The surface this nanobody covers on RecO, a DNA repair protein from Paracoccaceae, is built mostly of loops, with a little strand between them. It mixes exposed backbone, small polar and nonpolar side chains, a tryptophan and several arginines.

The target sequence is: MLDALGADADWPLMYLRWEMMLLEEIGFGLDLTTCAVTGSREDLAYVSPRSGRAVSRNAAGEWADRLLPLPLCLMGQGGASAGEVADGLRLTGHFLNAWLAPQLGHRPLPEARRRLVELLARAR

The starting nanobody is: QVQLVESGGGVVQPGRSLRLSCAASGFTSGTVAMGWYRQAPGKQRELVASIIISNGLTNYADSVKGRFTISRDNSKNTMYLQMNSLKPEDTAVYYCATYTFSGYQDYNYWGQGTQVTVSS

Predicted structure:
């Protein structure tokens, strides 16, 4: 299915942005404007898996491996690499699973979505 | 467990200074930052200033930059907020807070608050 869409199409980034909009529309929007720890707008590099709030690189420090990477494509910067889109889909997938799935009887996300994320992670 | 006690609030005239103190205890290895928040009547609580414990880096809300200074005395486990050139819009209850990671969760711990009133 992805092969039929072509490599130059921005549809994987558009899908990521659609999942971001979905989270916002159902009341689970992420807060990516300031660092949850310090309030800084500078160098927001991670997202708290608990709260969905951004965390700056300085504030994360040694705790960075417990946070979700925040790819630049969600910060409105340029196009997105396959790896950045994969990181973004891991981010949105986490919150869809954590916040939405419990309200829907803990059903897993579609298998096609998992395959998309794996494909993008390997394409670099 | 983290305990935070604020002091130093009061009533002052515009243009004057005030220094808030926060005595803290019970920090864990997961406590990464301290900060001051304020809440004015009818408004949401907002972060005013923060300091990262490990390296001392500070951050300030735009509304207080250049007037307020956060600092920390490691020997007394006390955080301060020096508030200069106070304005009536600085009137609020000021809360000391920590930001703590525990496992994959992050929490704020809060003090009781201290009232600051700036009025002529």
């Amino acid at each position: 299915m992805l092969d039929a869409l072509g490599a130059d199409a921005d549809w994987p980034l558009m899908y990521l942005r659609w999942e971001m909009m979905l989270l916002e529309e159902i009341g689970f929007g992420l807060d990516l404007t300031t660092c949850a720890v310090t309030g800084s707008r500078e160098d927001l590099a991670y997202v708290s898996p608990r709260s969905g709030r951004a965390v700056s690189r300085n504030a994360a420090g040694e705790w960075a491996d417990r946070l979700l990477p925040l790819p630049l494509c969600l910060m409105g910067q340029g196009g997105a690499s396959a790896g950045e889109v994969a990181d973004g889909l891991r981010l949105t997938g986490h919150f869809l699973n954590a916040w939405l799935a419990p309200q829907l009887g803990h059903r897993p996300l579609p298998e096609a979505r998992r395959r998309l994320v794996e494909l993008l992670a390997r394409a670099r | 467990q983290v305990q935070l006690v604020e002091s130093g609030g009061g009533v002052v005239q515009p243009g004057r200074s005030l220094r808030l103190s926060c005595a803290a205890s019970g920090f864990t290895s997961g406590t990464v930052a301290m900060g001051w928040y304020r809440q004015a009547p009818g408004k949401q609580r907002e972060l005013v200033a923060s300091i990262i414990i490990s390296n001392g880096l500070t951050n300030y809300a735009d509304s207080v930059k250049g007037r307020f200074t956060i600092s920390r005395d490691n020997s007394k486990n006390t955080m301060y907020l020096q508030m200069n050139s106070l304005k009536p819009e600085d009137t609020a209850v000021y809360y000391c807070a920590t930001y703590t990671f525990s496992g994959y969760q992050d929490y704020n711990y809060w003090g009781q608050g201290t009232q600051v009133t700036v009025s002529s």

Residues are numbered sequentially along each chain, without an antibody numbering scheme. At the start, the nanobody's CDR2 loop lies against target T38, S40, N58 and A59, while its framework reaches target T38 and R41. CDR3 covers target A36, V37, S48, R50, W63, R66 and L67. Each round makes one substitution in the current lead, the best design so far, and is judged against it. All structures here are computed, and every outcome comes from assessing a predicted interface, with nothing measured in the laboratory.

Round 1 makes D106Y in CDR3, and the variant is predicted to bind far worse. Binder D106 hydrogen-bonds to S48, on a target strand, and its negative charge plausibly suits the arginines nearby. Tyrosine removes that charge and adds a large ring. The variant has no reliable modelled placement on the target, so either change could be responsible.

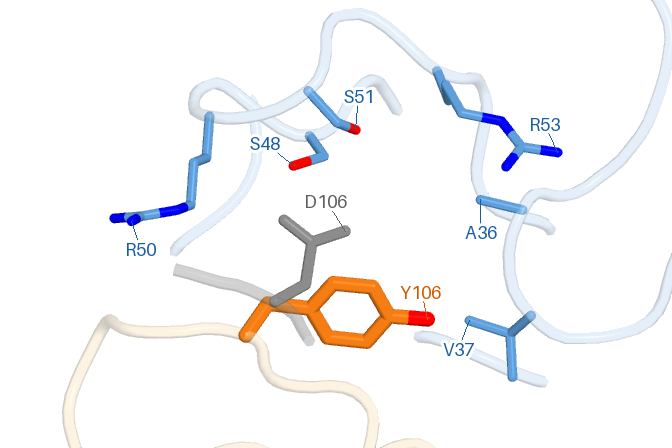
D106Y near target S48, R50 and R53, with the old side chain in gray, the new one in orange and target residues in blue. Each close-up shows one of several predicted models, with close polar atoms joined by dashes; the text follows the consensus of the predictions, so the two can differ.

Round 2 tries D106H at the same position, and it ranks worse. Histidine can form hydrogen bonds, but it is bulkier than aspartate and mostly neutral. The predicted complex is too uncertain to show whether the bond to target S48 survives, though the result suggests that polarity alone is not enough.

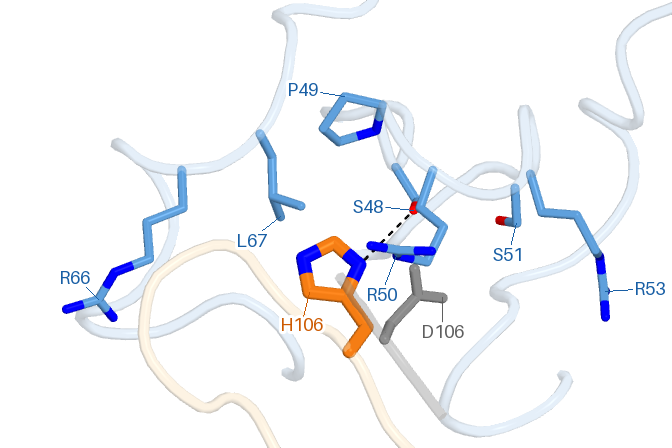
D106H shown with target S48, P49, R50 and S51.

In round 3, Y99I in CDR3 brings a predicted loss. The original tyrosine rests against target A36 and V37, two small nonpolar loop residues. Isoleucine is hydrophobic too, but it is shorter and branched, and may not cover them as a flat ring does. Its own contacts cannot be assigned dependably.

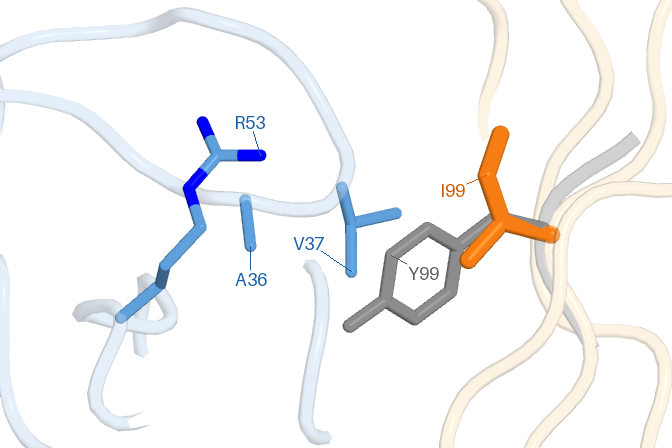
Y99I beside target A36, V37 and R53.

Round 4 moves to CDR1 with S29W, and computed binding goes down. Binder S29 only grazes target W63. A second tryptophan could in principle stack against that ring, but no trustworthy arrangement emerges, and such a faint original contact does little to explain the loss.

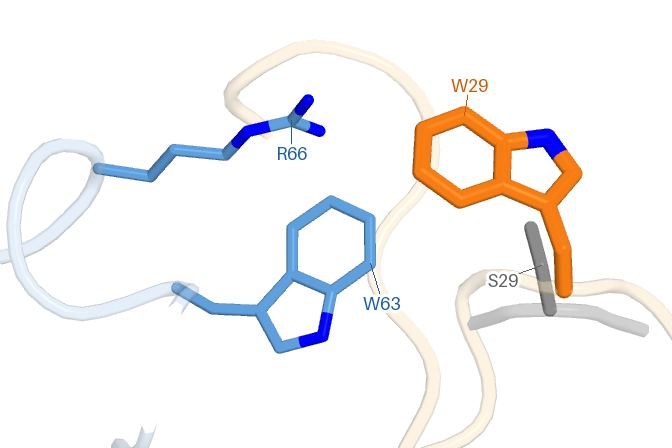
S29W with target W63 and R66.

Round 5 changes the next residue, G30V, and is predicted to bind worse. The glycine also just brushes target W63, and the position of the valine variant is unresolved. Glycine permits backbone angles that valine disfavors, so the cost may lie in the shape of CDR1.

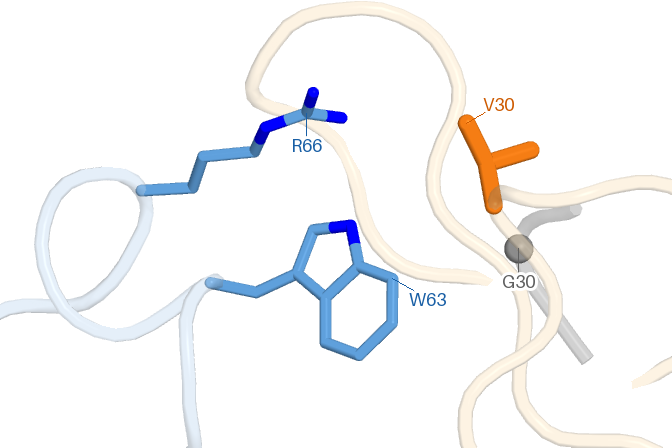
G30V near target W63 and R66.

V32W, also in CDR1, ranks worse in round 6. Binder V32 sits at the limit of contact with target V37 and W63. Tryptophan may be too large for the space, although the model gives no firm geometry to check. A light contact need not mean that there is a cavity to fill.

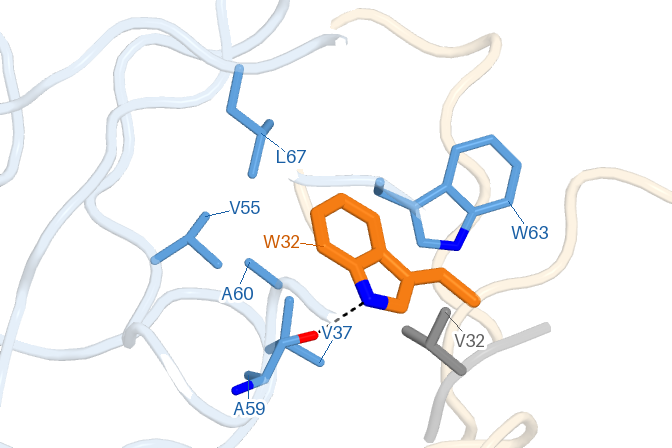
V32W among target V37, V55, W63 and L67.

Round 7 puts S50R into CDR2, with a large predicted loss. Binder S50 lies against target T38 and hydrogen-bonds to its backbone. A side chain this short can reach the backbone only where the two proteins come close, so a long, charged arginine probably has no room. The variant cannot be placed with any assurance.

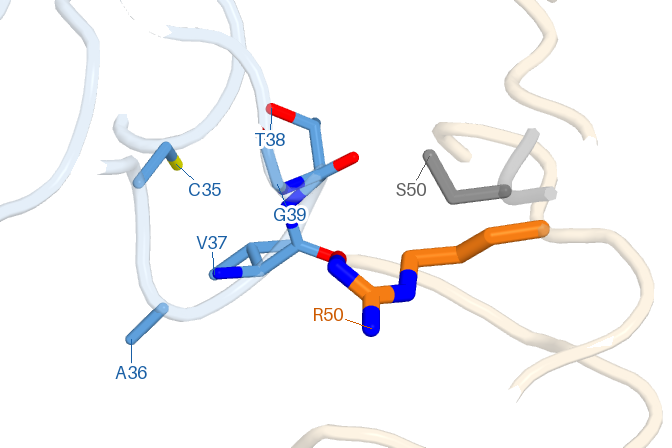
S50R beside the target segment from C35 to G39, including T38.

Round 8 tests Y99F, which is predicted to bind better and replaces the starting design as the current lead. Phenylalanine keeps the contacts with target A36 and V37. Set beside Y99I, this suggests that the site favors an aromatic ring and does better without the hydroxyl, which can be costly to shield from water. The gain comes even though binder N59 stops leaning on target T38 and the backbone of binder G103 loses its hydrogen bond to target R66, so the contacts alone do not account for it.

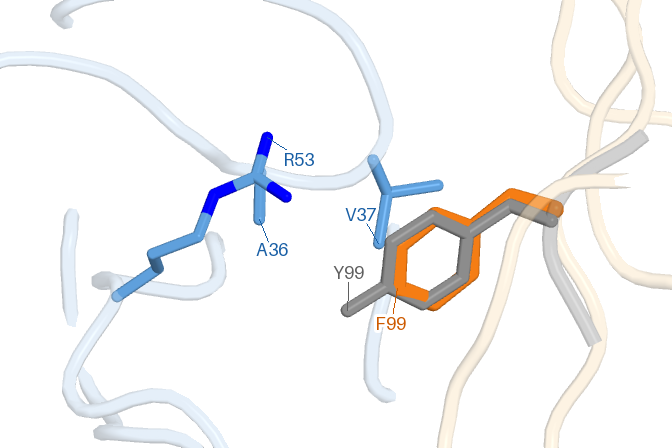
Y99F with target A36, V37 and R53.

With L57S in CDR2, round 9 sees computed binding go up. The leucine merely rests against target N58, whereas serine hydrogen-bonds to it, and binder N55 gains a hydrogen bond to the same residue. An asparagine amide both donates and accepts hydrogen bonds, so small polar partners probably suit it better than a hydrocarbon does. The current lead now carries Y99F+L57S.

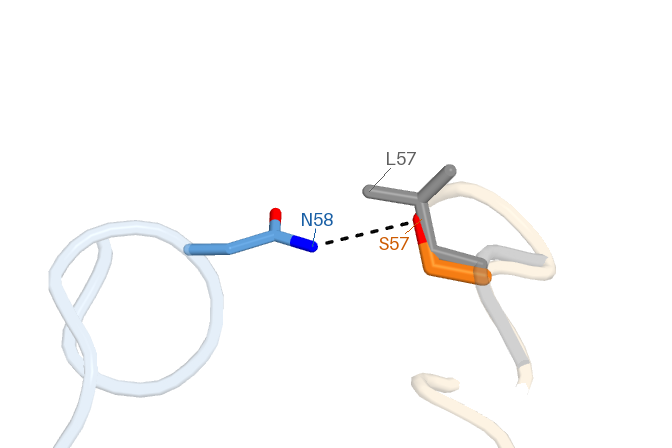
L57S next to target N58.

Round 10 introduces I52Y in CDR2, and the design ranks far worse. Binder I52 touches target T38, N58 and A59, bridging two loops. A compact side chain seems to fit this junction, where a long, rigid tyrosine might push the surfaces apart. That remains an inference, since the modelling does not settle on a bound arrangement.

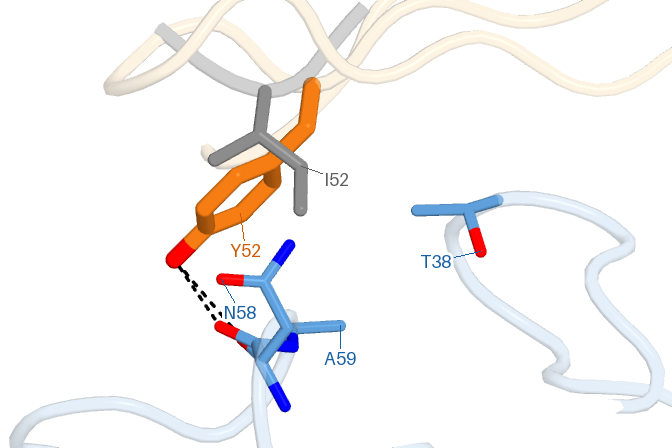
I52Y among target T38, N58 and A59.

In round 11, Q105D in CDR3 yields a predicted gain. Glutamine lies alongside target R50, and aspartate turns that contact into a salt bridge. The likely benefit is the pairing of a negative carboxylate with the arginine's positive guanidinium group. The substitution joins Y99F+L57S in the current lead.

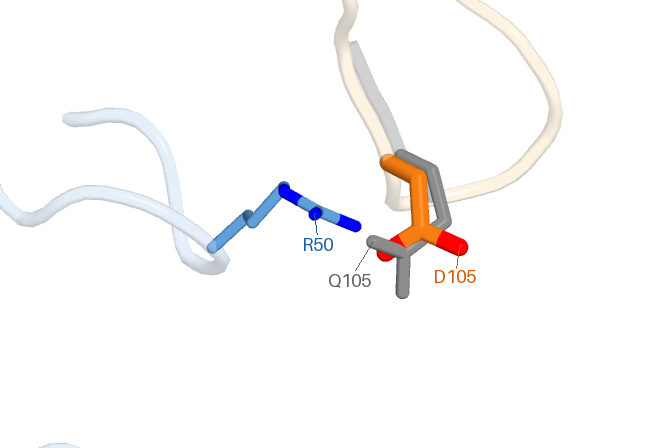
Q105D next to target R50.

Round 12 returns to CDR2 with S50G, and computed binding falls sharply. Glycine keeps neither the hydrogen bond to the backbone of target T38 nor any other lasting contact. Binder N59 also loses its packing against target S40, and added packing between binder D105 and target R50 does not compensate. Since both arginine and glycine fare badly, this position appears to need a hydrogen-bonding group as well as small size.

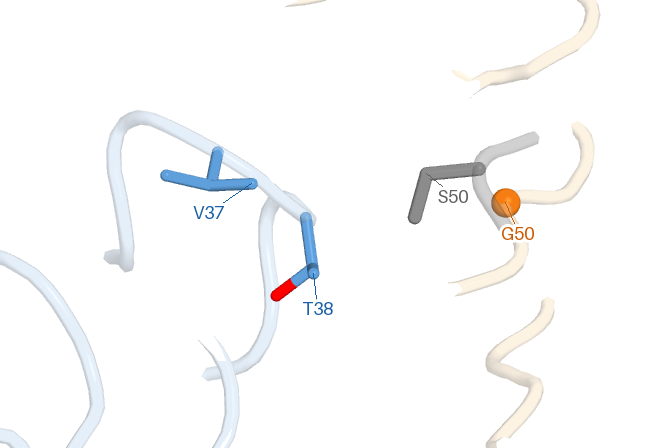
S50G with target V37 and T38.

Round 13 tries S50T, which ranks about level with the current lead. Threonine retains a hydroxyl and reproduces both the backbone hydrogen bond and the packing at target T38, although binder framework residue L47 loses touch with that residue. This supports the idea that a hydroxyl on a short side chain is what counts. The extra methyl brings no clear benefit, and serine stays.

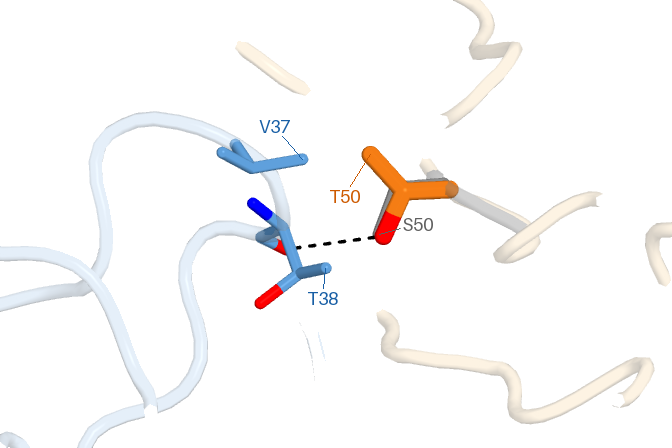
S50T with target V37 and T38.

D106S, in round 14, is predicted to bind worse. The hydrogen bond to target S48 dwindles to a glancing contact. Serine is small, so bulk cannot explain every loss at this position. Tyrosine, histidine and serine all lack the carboxylate, which points to the reach and charge of aspartate as the useful features.

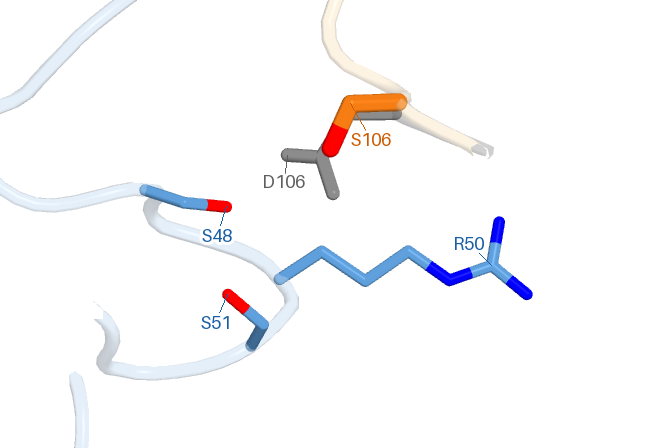
D106S near target S48, R50 and S51.

Round 15 makes T100V in CDR3 and leaves computed binding essentially unchanged. Neither residue keeps up any contact with the target, and the two have nearly the same shape. Exchanging a hydroxyl for a methyl away from the contact surface would be expected to matter little, and the current lead keeps its threonine.

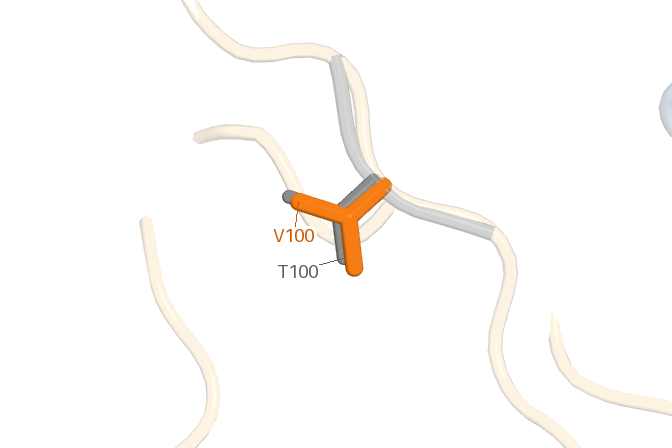
T100V, with no target residue close enough to be drawn.

Round 16 makes F101I in CDR3, and the result is a predicted loss. Phenylalanine spans target W63 and L67, whereas isoleucine reaches only W63. Binder D105 gains some packing against target R50, but this does not offset the change. The broad ring probably covers this hydrophobic patch more fully, and it is retained.

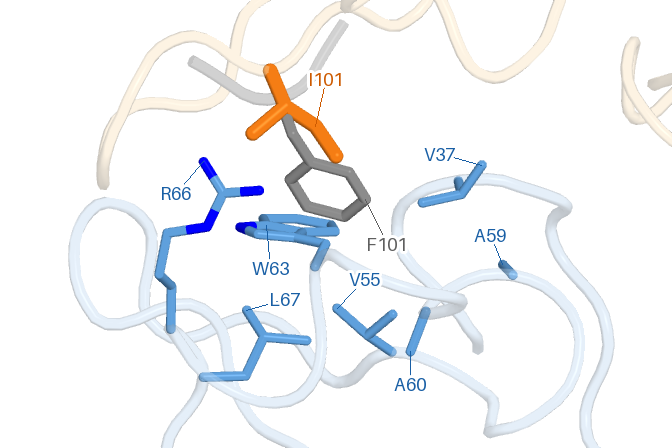
F101I among target V37, V55, W63 and L67.

The best design overall is L57S+Y99F+Q105D, which is predicted to bind far better than the start, although its modelled interface is only moderately certain.

Its sequence is: QVQLVESGGGVVQPGRSLRLSCAASGFTSGTVAMGWYRQAPGKQRELVASIIISNGSTNYADSVKGRFTISRDNSKNTMYLQMNSLKPEDTAVYYCATFTFSGYDDYNYWGQGTQVTVSS

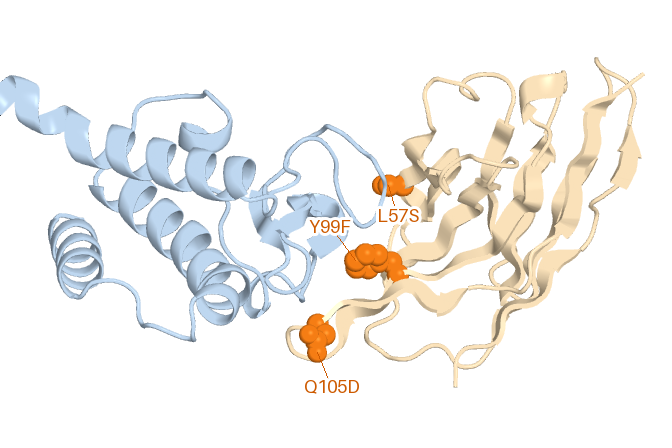
The whole final complex, with the target in pale blue, the binder in pale orange and the side chains changed by L57S+Y99F+Q105D as orange spheres.

Against this target, the predictions favor a CDR2 of compact side chains with well-placed hydrogen bonds. The backbone around target T38 is met by serine or threonine at binder position 50 and by binder N59, which in the final model bonds to the backbone of both T38 and G39. Binder I52 bridges the two target loops, and target N58 is best served by a small polar residue at binder position 57, alongside binder N55.

In CDR3, the predictions favor aromatic rings on the nonpolar patches and acids near the arginines. That means phenylalanine at binder position 99 for target A36 and V37, phenylalanine at 101 for target W63 and L67, aspartate at 105 for target R50, and aspartate at 106 for target S48. They disfavor bulky replacements at binder positions 50 and 52, removal of the side chain at 50, isoleucine in place of either ring, loss of the carboxylate at 106, and larger hydrophobic residues at CDR1 positions 29, 30 and 32.